# Fitting a helical minibinder to a YbaK domain

How does a small protein cover a surface where hydrophobic side chains, charges and exposed backbone sit close together? Burying the greasy parts is generally favorable, but a polar group that loses its water needs a new partner. That is our problem on a YbaK/aminoacyl-tRNA synthetase-associated domain-containing protein from Chloroflexota.

Here is the target: MQAYSIPGEILHLSTPTPTVETAAQAVGTSVDQIIKSILFMVDQQPVLAIACGLSSINSRAIANLYGVGRKRVKLASPATVLEISGYEVGAMPPFGHRQPLATLIDRRVLDFTDAYAGGGAENAILHLNPQDILRVTGAKVLDLLD

And here is our starting binder, 67 residues long: MSLEEEFEYLFMKVAQEGNPRIMEKKLKKMSPEEIEEIRKELEKIKEKYPRIYRFMSRILEEFLASQ

Predicted structure:
Amino acid sequence: MQAYSIPGEILHLSTPTPTVETAAQAVGTSVDQIIKSILFMVDQQPVLAIACGLSSINSRAIANLYGVGRKRVKLASPATVLEISGYEVGAMPPFGHRQPLATLIDRRVLDFTDAYAGGGAENAILHLNPQDILRVTGAKVLDLLD
Amino acid sequence: MSLEEEFEYLFMKVAQEGNPRIMEKKLKKMSPEEIEEIRKELEKIKEKYPRIYRFMSRILEEFLASQ
């Protein structure tokens, strides 16, 4: 038997939290516990990459995983993000998208039991256990950082 | 990739990362002429990507105010 409920809790905020630092302040946590979900295109394939806080996702790691040159890995445009995921840039949750997405998670995200992600709107934050991302999406765990 | 596409990619990266320091580091190295080019390129996305426009405009204004 498999549960398809969305794990975690949505926190509704009175103000938008557009940066990692403002999100951390709003929920009273460290920037390392804010996770971001960033959509890439590997040629025509959407790939969601999930990492902590102020870390930069290394597109070279994605390219190496897919066996392609770096030029073939690009950030999705804001229009593509909305079309493919159903969410706007900056509000992207790690799951619950319009369609299933190939998902990569940086191994350091799994060091936490409590994390805070985009909640689908600029004034919403998803509070969850990062292990639930792995369980729900089947994400591949790797080193995604620089 | 055209210059316009390079700026658009930069703006999207900064906004998606949620990290204004990426842009602030670049601005610190720019001449006034280069900063004016940033302003011109940012205006081109105002209607297309209004949330990215607002986010990036805030960063630029805060940077200029701090000089």

Every structure and outcome here is computed, with a prediction rather than an assay deciding each comparison. Each variant is built on the best design so far and judged against it.

## The loop after helix 1 and the helices behind it

We begin with N19->E in the binder's loop and R21->M in helix 2. The binder is predicted to be looser. Originally N19 rests against target L54 and R21 forms a salt bridge with target E21. The variant has no reliable pose, so blaming the lost charge pair is only a guess.

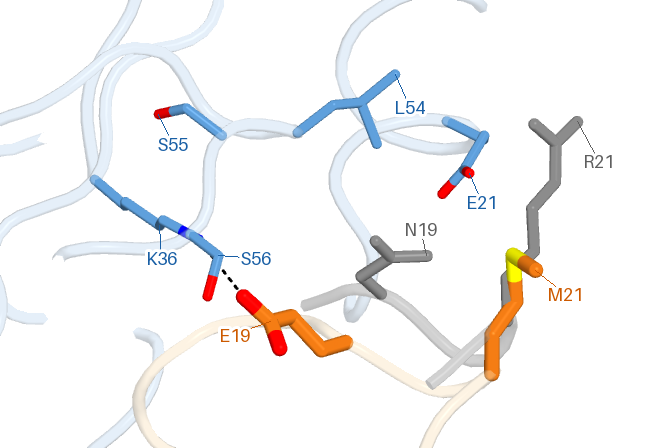
Here are N19->E and R21->M near target E21 and L54, with old side chains gray, new ones orange and target residues blue. These views use one predicted model apiece and draw its polar contacts as dashes; the discussion ignores those that don't recur across predictions.

With L42->A, in helix 3, the binder is expected to associate less readily. L42 has no lasting contact with the target and the variant cannot be placed confidently, so contacts do not explain this. Perhaps leucine supports the binder's own fold.

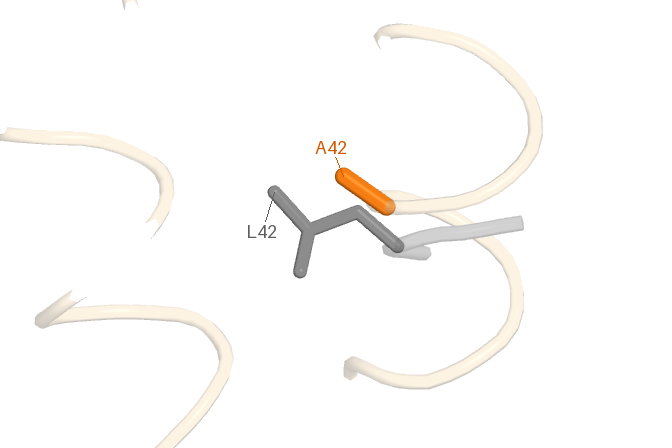
This is L42->A, with no target residue close enough to draw.

## Helix 4 and its neighbors

Now take M12->Y in helix 1, R21->L, and R51->V and R54->H in helix 4. For binding, the set is computed to be harmful. M12 lies against target S77 and P78, R51 pairs with target E88 and E122, and R54 also pairs with E122. The new pose is uncertain, and removing so much complementary charge may be why.

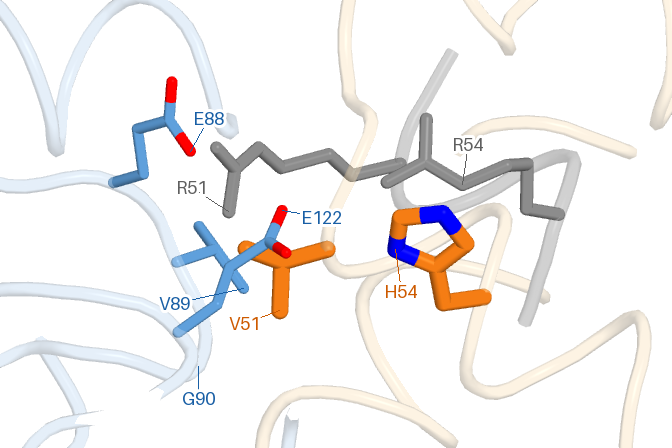
We see R51->V and R54->H beside target E88 and E122.

Pairing R51->F with R54->I gives a binder modelled as looser. No dependable pose emerges, and neither hydrophobic side chain could replace the arginines' salt bridges to target E88 and E122.

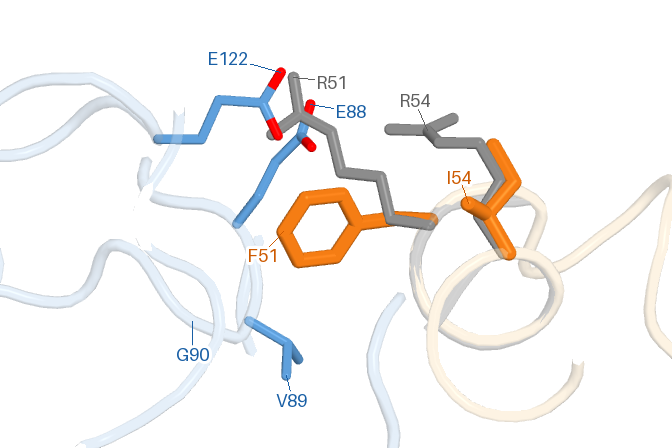
R51->F and R54->I are laid onto the earlier pose, near target E88 and E122.

With P20->L in helix 2 and Y49->V in the loop before helix 4, predicted association is poorer. P20 normally meets target T19, and Y49 meets target P78. The new contacts are unresolved; losing either proline's rigidity or tyrosine's broad ring could matter.

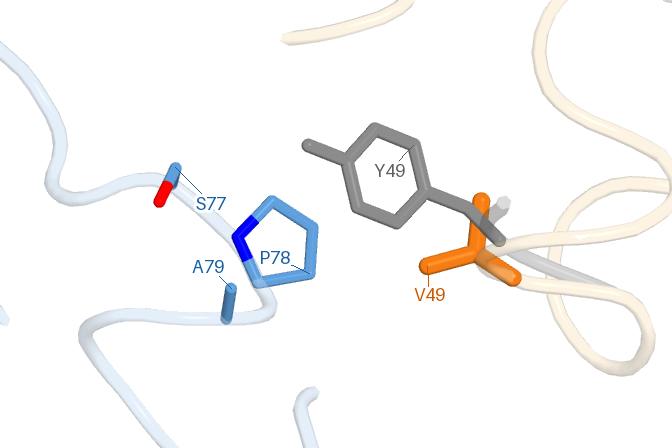
Y49->V is laid onto the earlier pose, beside target S77, P78 and A79.

## The face and tip of helix 1

E17->H, at the end of helix 1, is predicted to harm binding. E17 forms a salt bridge with target K36 and touches target I38 and S56. We get no trustworthy pose, but a mostly neutral histidine would be a poor partner for that lysine.

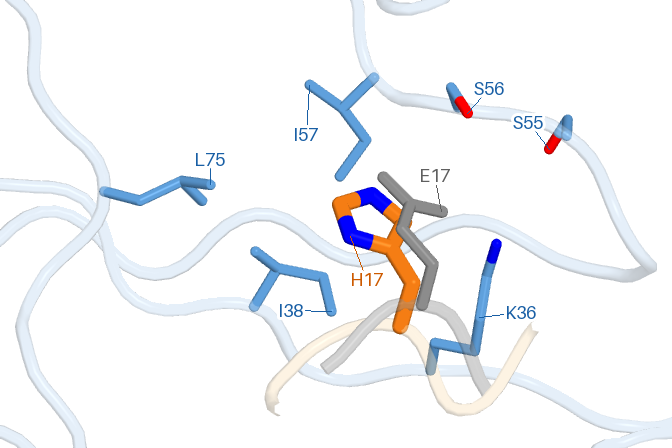
E17->H appears with target K36, I38 and S56.

Next come M12->H and K13->M, both in helix 1. The computed binding is looser. M12 covers target S77 and P78, while K13 leans on target L75. With the variant's placement uncertain, we cannot say which change is responsible.

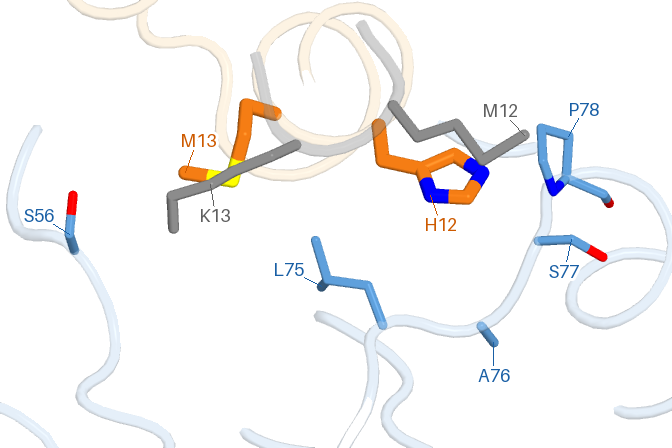
M12->H and K13->M are shown by target L75, S77 and P78.

What about E17->D? This binder is expected to associate less readily, and it finds no convincing pose. Aspartate keeps the charge but is one carbon shorter, which suggests that reaching target K36 takes length as well as charge.

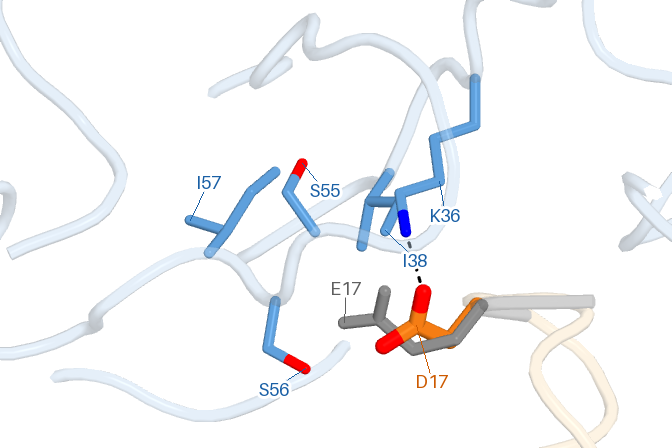
E17->D is drawn with target K36, I38 and S56.

Together, M12->Y, G18->R, N19->Y and I52->S are modelled as harmful. In the binder's loop, G18 makes a backbone-to-backbone hydrogen bond with target V20, and in helix 4, I52 touches target P78. The variant's geometry is unclear. Glycine may permit a turn that arginine resists, though any of these changes could contribute.

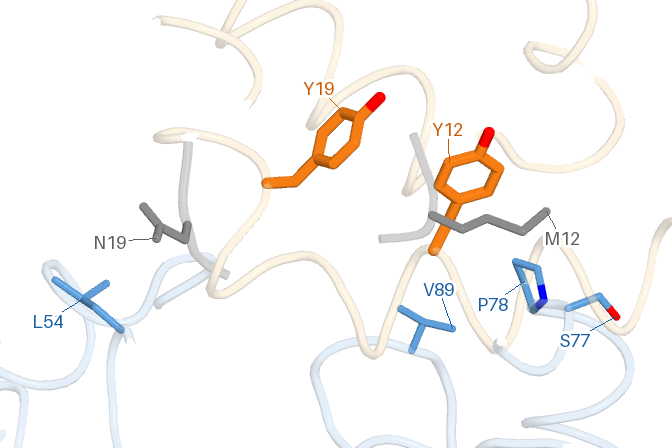
M12->Y and N19->Y are laid onto the earlier pose, near target L54, S77 and P78.

Y9->E in helix 1 with E62->K in helix 4 is predicted to bind on par with the best design so far. Y9 lies along target K74 and L75 and hydrogen-bonds to the L75 backbone, whereas glutamate only grazes L75. Position 62 makes no steady contact either way. New hydrogen bonds, from E17 and R51 to the backbones of target I57 and V89 respectively, may compensate. We keep the starting design.

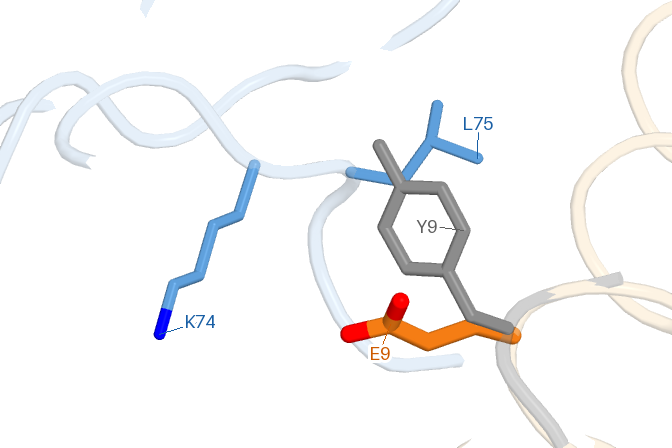
Y9->E sits beside target K74 and L75.

With M12->L and E17->I, the modelled binder associates less readily. Its pose is unreliable, but isoleucine cannot pair with target K36, which fits the other replacements of E17. The leucine could also contribute.

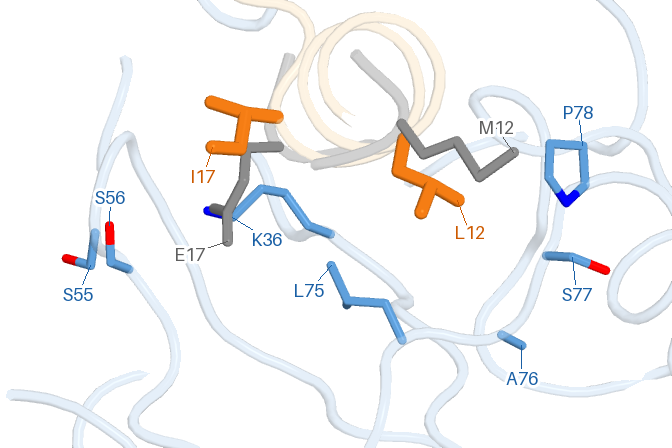
M12->L and E17->I appear near target K36, S56 and P78.

## Around target P78 and V89

I52->L, alone, gives a binder predicted to be tighter, and we carry it forward. Leucine only brushes target P78, where isoleucine packed against it. Elsewhere, M12 reaches target V89 and E17 bonds to the backbone of target I57, while Y9 and Q16 lose hydrogen bonds to the backbones of target L75 and A76. Moving the side chain's branch may let the whole interface settle differently.

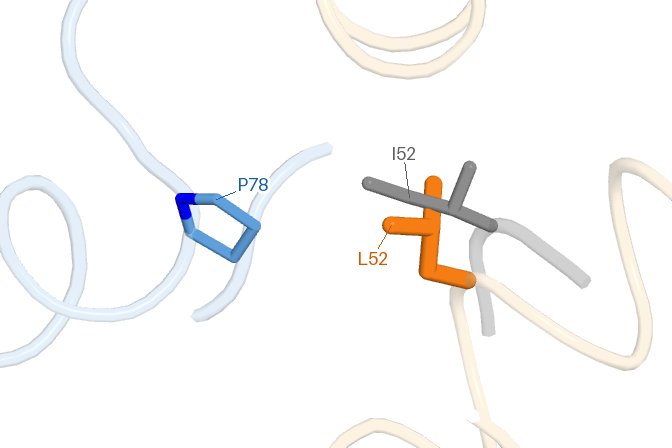
I52->L is shown with target P78.

Now combine M12->L, Q16->L, E17->Q and N19->M. The binder is expected to associate far less readily, and it has no credible pose. Q16, in helix 1, touches target I38 and V89 and at this stage bonds to the backbone of target L39. Leucine cannot make that bond, and glutamine at 17 gives up the charge facing target K36.

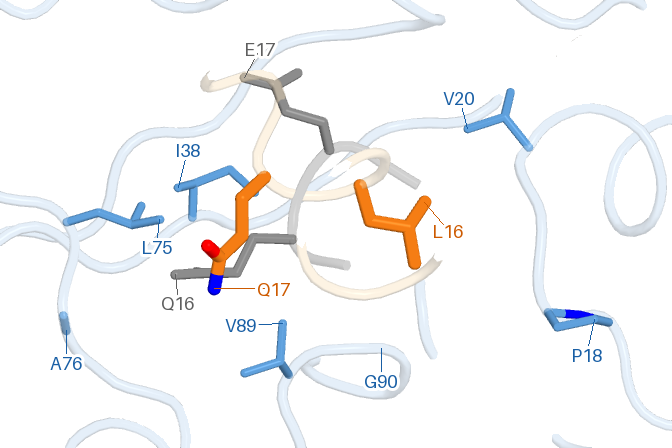
Q16->L and E17->Q appear among target I38, L75 and V89.

K13->F with R51->N is computed to hurt binding. Phenylalanine keeps the contact with target L75. N51 touches target E88 and E122, with a backbone hydrogen bond to E88, but the salt bridges are gone. L52 gains a backbone bond to target E88, and E17 trades its contacts with target I38 and I57 for a hydrogen bond to S56. Either region could explain the loss.

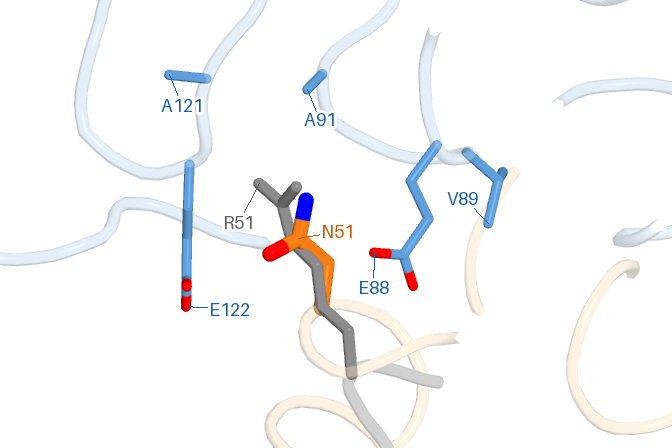
R51->N is drawn beside target E88, V89 and E122.

With Q16->M and Y49->F, predicted binding is far tighter, and both changes stay. Methionine keeps target I38 and V89 and adds L75, giving up the bond to L39. Phenylalanine keeps target P78 and A79 and adds L82. M12 also gains target V81, L52 settles onto P78, and R51 gains a backbone bond to E88, though N19 slips from target L54. Both new side chains plausibly suit their hydrophobic surroundings, but we cannot divide the credit.

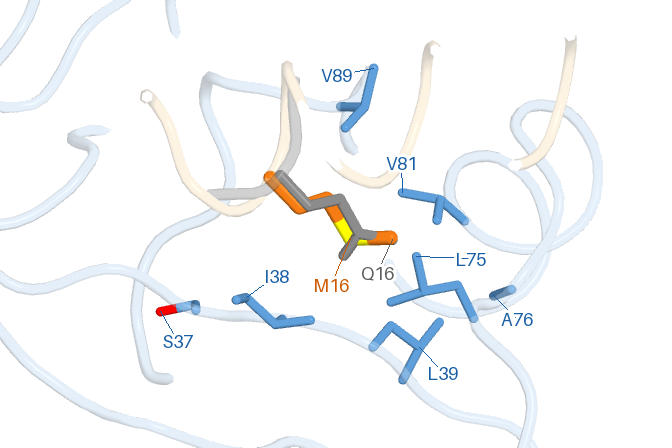
Q16->M is shown among target I38, L75 and V89.

Next are E8->V, M12->R and E17->Y in helix 1, plus R54->K. Modelled association is far poorer, with no settled pose. E8 touches target P78, and M12 now spans target S77, P78, V81 and V89. Putting arginine against that largely nonpolar surface, while removing the partner of target K36, probably contributes.

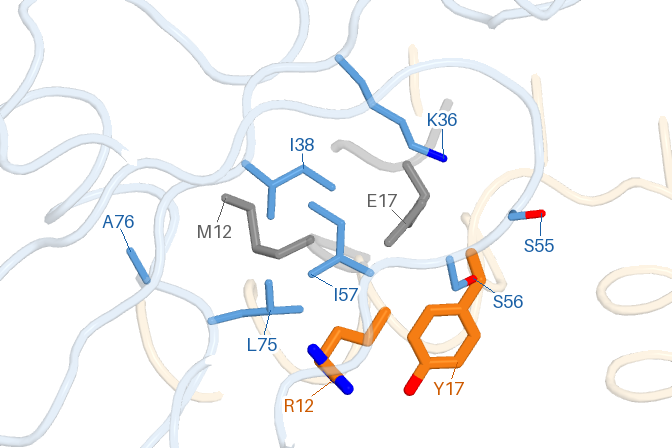
E17->Y and M12->R are laid onto the earlier pose, near target K36, I38 and L75.

The combination of M16->R, I22->L, P50->L and R54->M is predicted to be very harmful. I22 in helix 2 and P50 in helix 4 only skim target S56 and E88, respectively. We cannot place the variant reliably, but the likelier causes are a charge among target I38, L75 and V89 and the lost salt bridge to target E122.

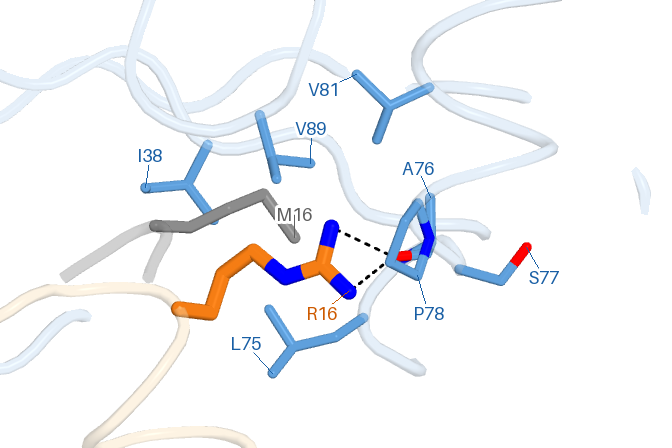
M16->R appears with target I38, L75, V81 and V89.

## The rim at target E88 and E122

Now consider Y9->E, M12->A, N19->D and R51->S. The binder is computed to be tighter and becomes the best design so far. E9 has only a glancing contact with target L75, and A12 retains just P78, while M16 spreads onto target L39 and V81, perhaps using the vacated room. D19 restores packing against target L54.

By this stage R51 lies across target E88, G90, A91 and E122 without its earlier salt bridges. Serine covers less and loses a bond to G90, but keeps the backbone bond to E88 and hydrogen-bonds to E122. That may be why arginine is dispensable here, although no single change is isolated.

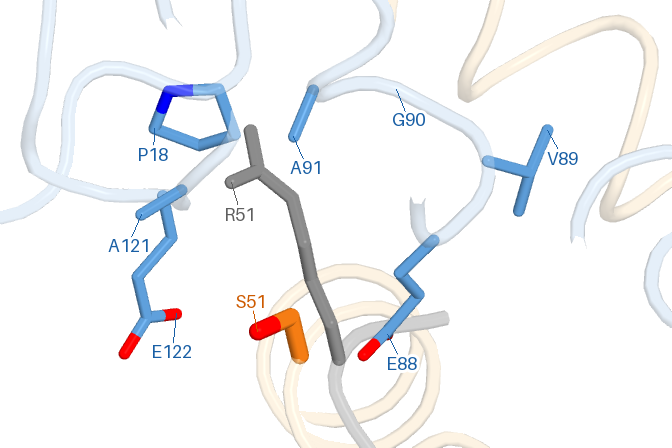
R51->S is drawn near target E88, G90 and E122.

With F49->Y and S51->K, the binder is expected to associate less readily, so neither is kept. Tyrosine gains a hydrogen bond to the backbone of target A79 but loses L82. Lysine loses serine's hydrogen bond to target E122 and forms no salt bridge in return. Apparently, a nearby opposite charge is not enough.

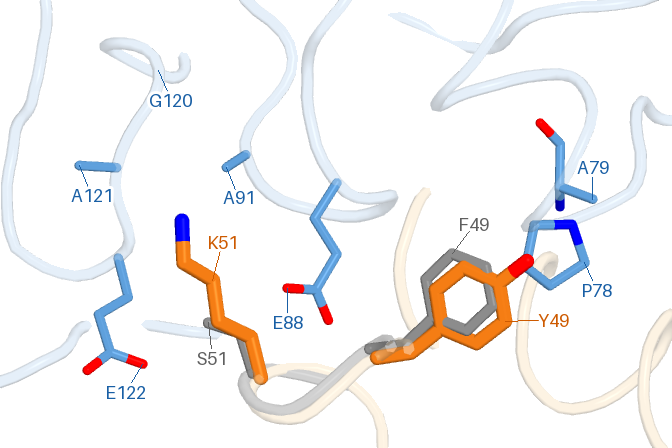
F49->Y and S51->K appear with target P78, A79, E88 and E122.

## The whole interface

The best design overall carries Y9->E, M12->A, Q16->M, N19->D, Y49->F, R51->S and I52->L. Its modelled interface is confident, and it is predicted to bind far better than the start.

Here is its sequence: MSLEEEFEELFAKVAMEGDPRIMEKKLKKMSPEEIEEIRKELEKIKEKFPSLYRFMSRILEEFLASQ

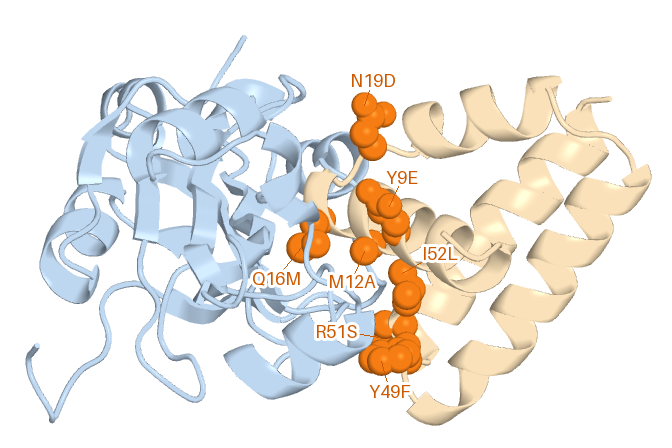
The final complex shows the target in pale blue and the binder in pale orange, with side chains that differ from the start as orange spheres.

So what does this target want? The predictions favor a hydrophobic center: flexible M16 against target I38, L39, L75, V81 and V89, aromatic F49 over target P78, A79 and L82, and L52 beside target P78 and V89. Around it, they favor a full-length glutamate at 17 for target K36 and, in this setting, small residues at 12 and 51, with serine hydrogen-bonding to target E122.

The favored design also retains G18 for the backbone of target V20, R54 for target E122, and P20 and F55 against target T19, though none is tested alone. The predictions argue against shortening or neutralizing E17 and against trimming L42. More tentatively, since these changes come in groups, they discourage arginine at 12 or 16 and hydrophobic replacements facing the target's acidic rim.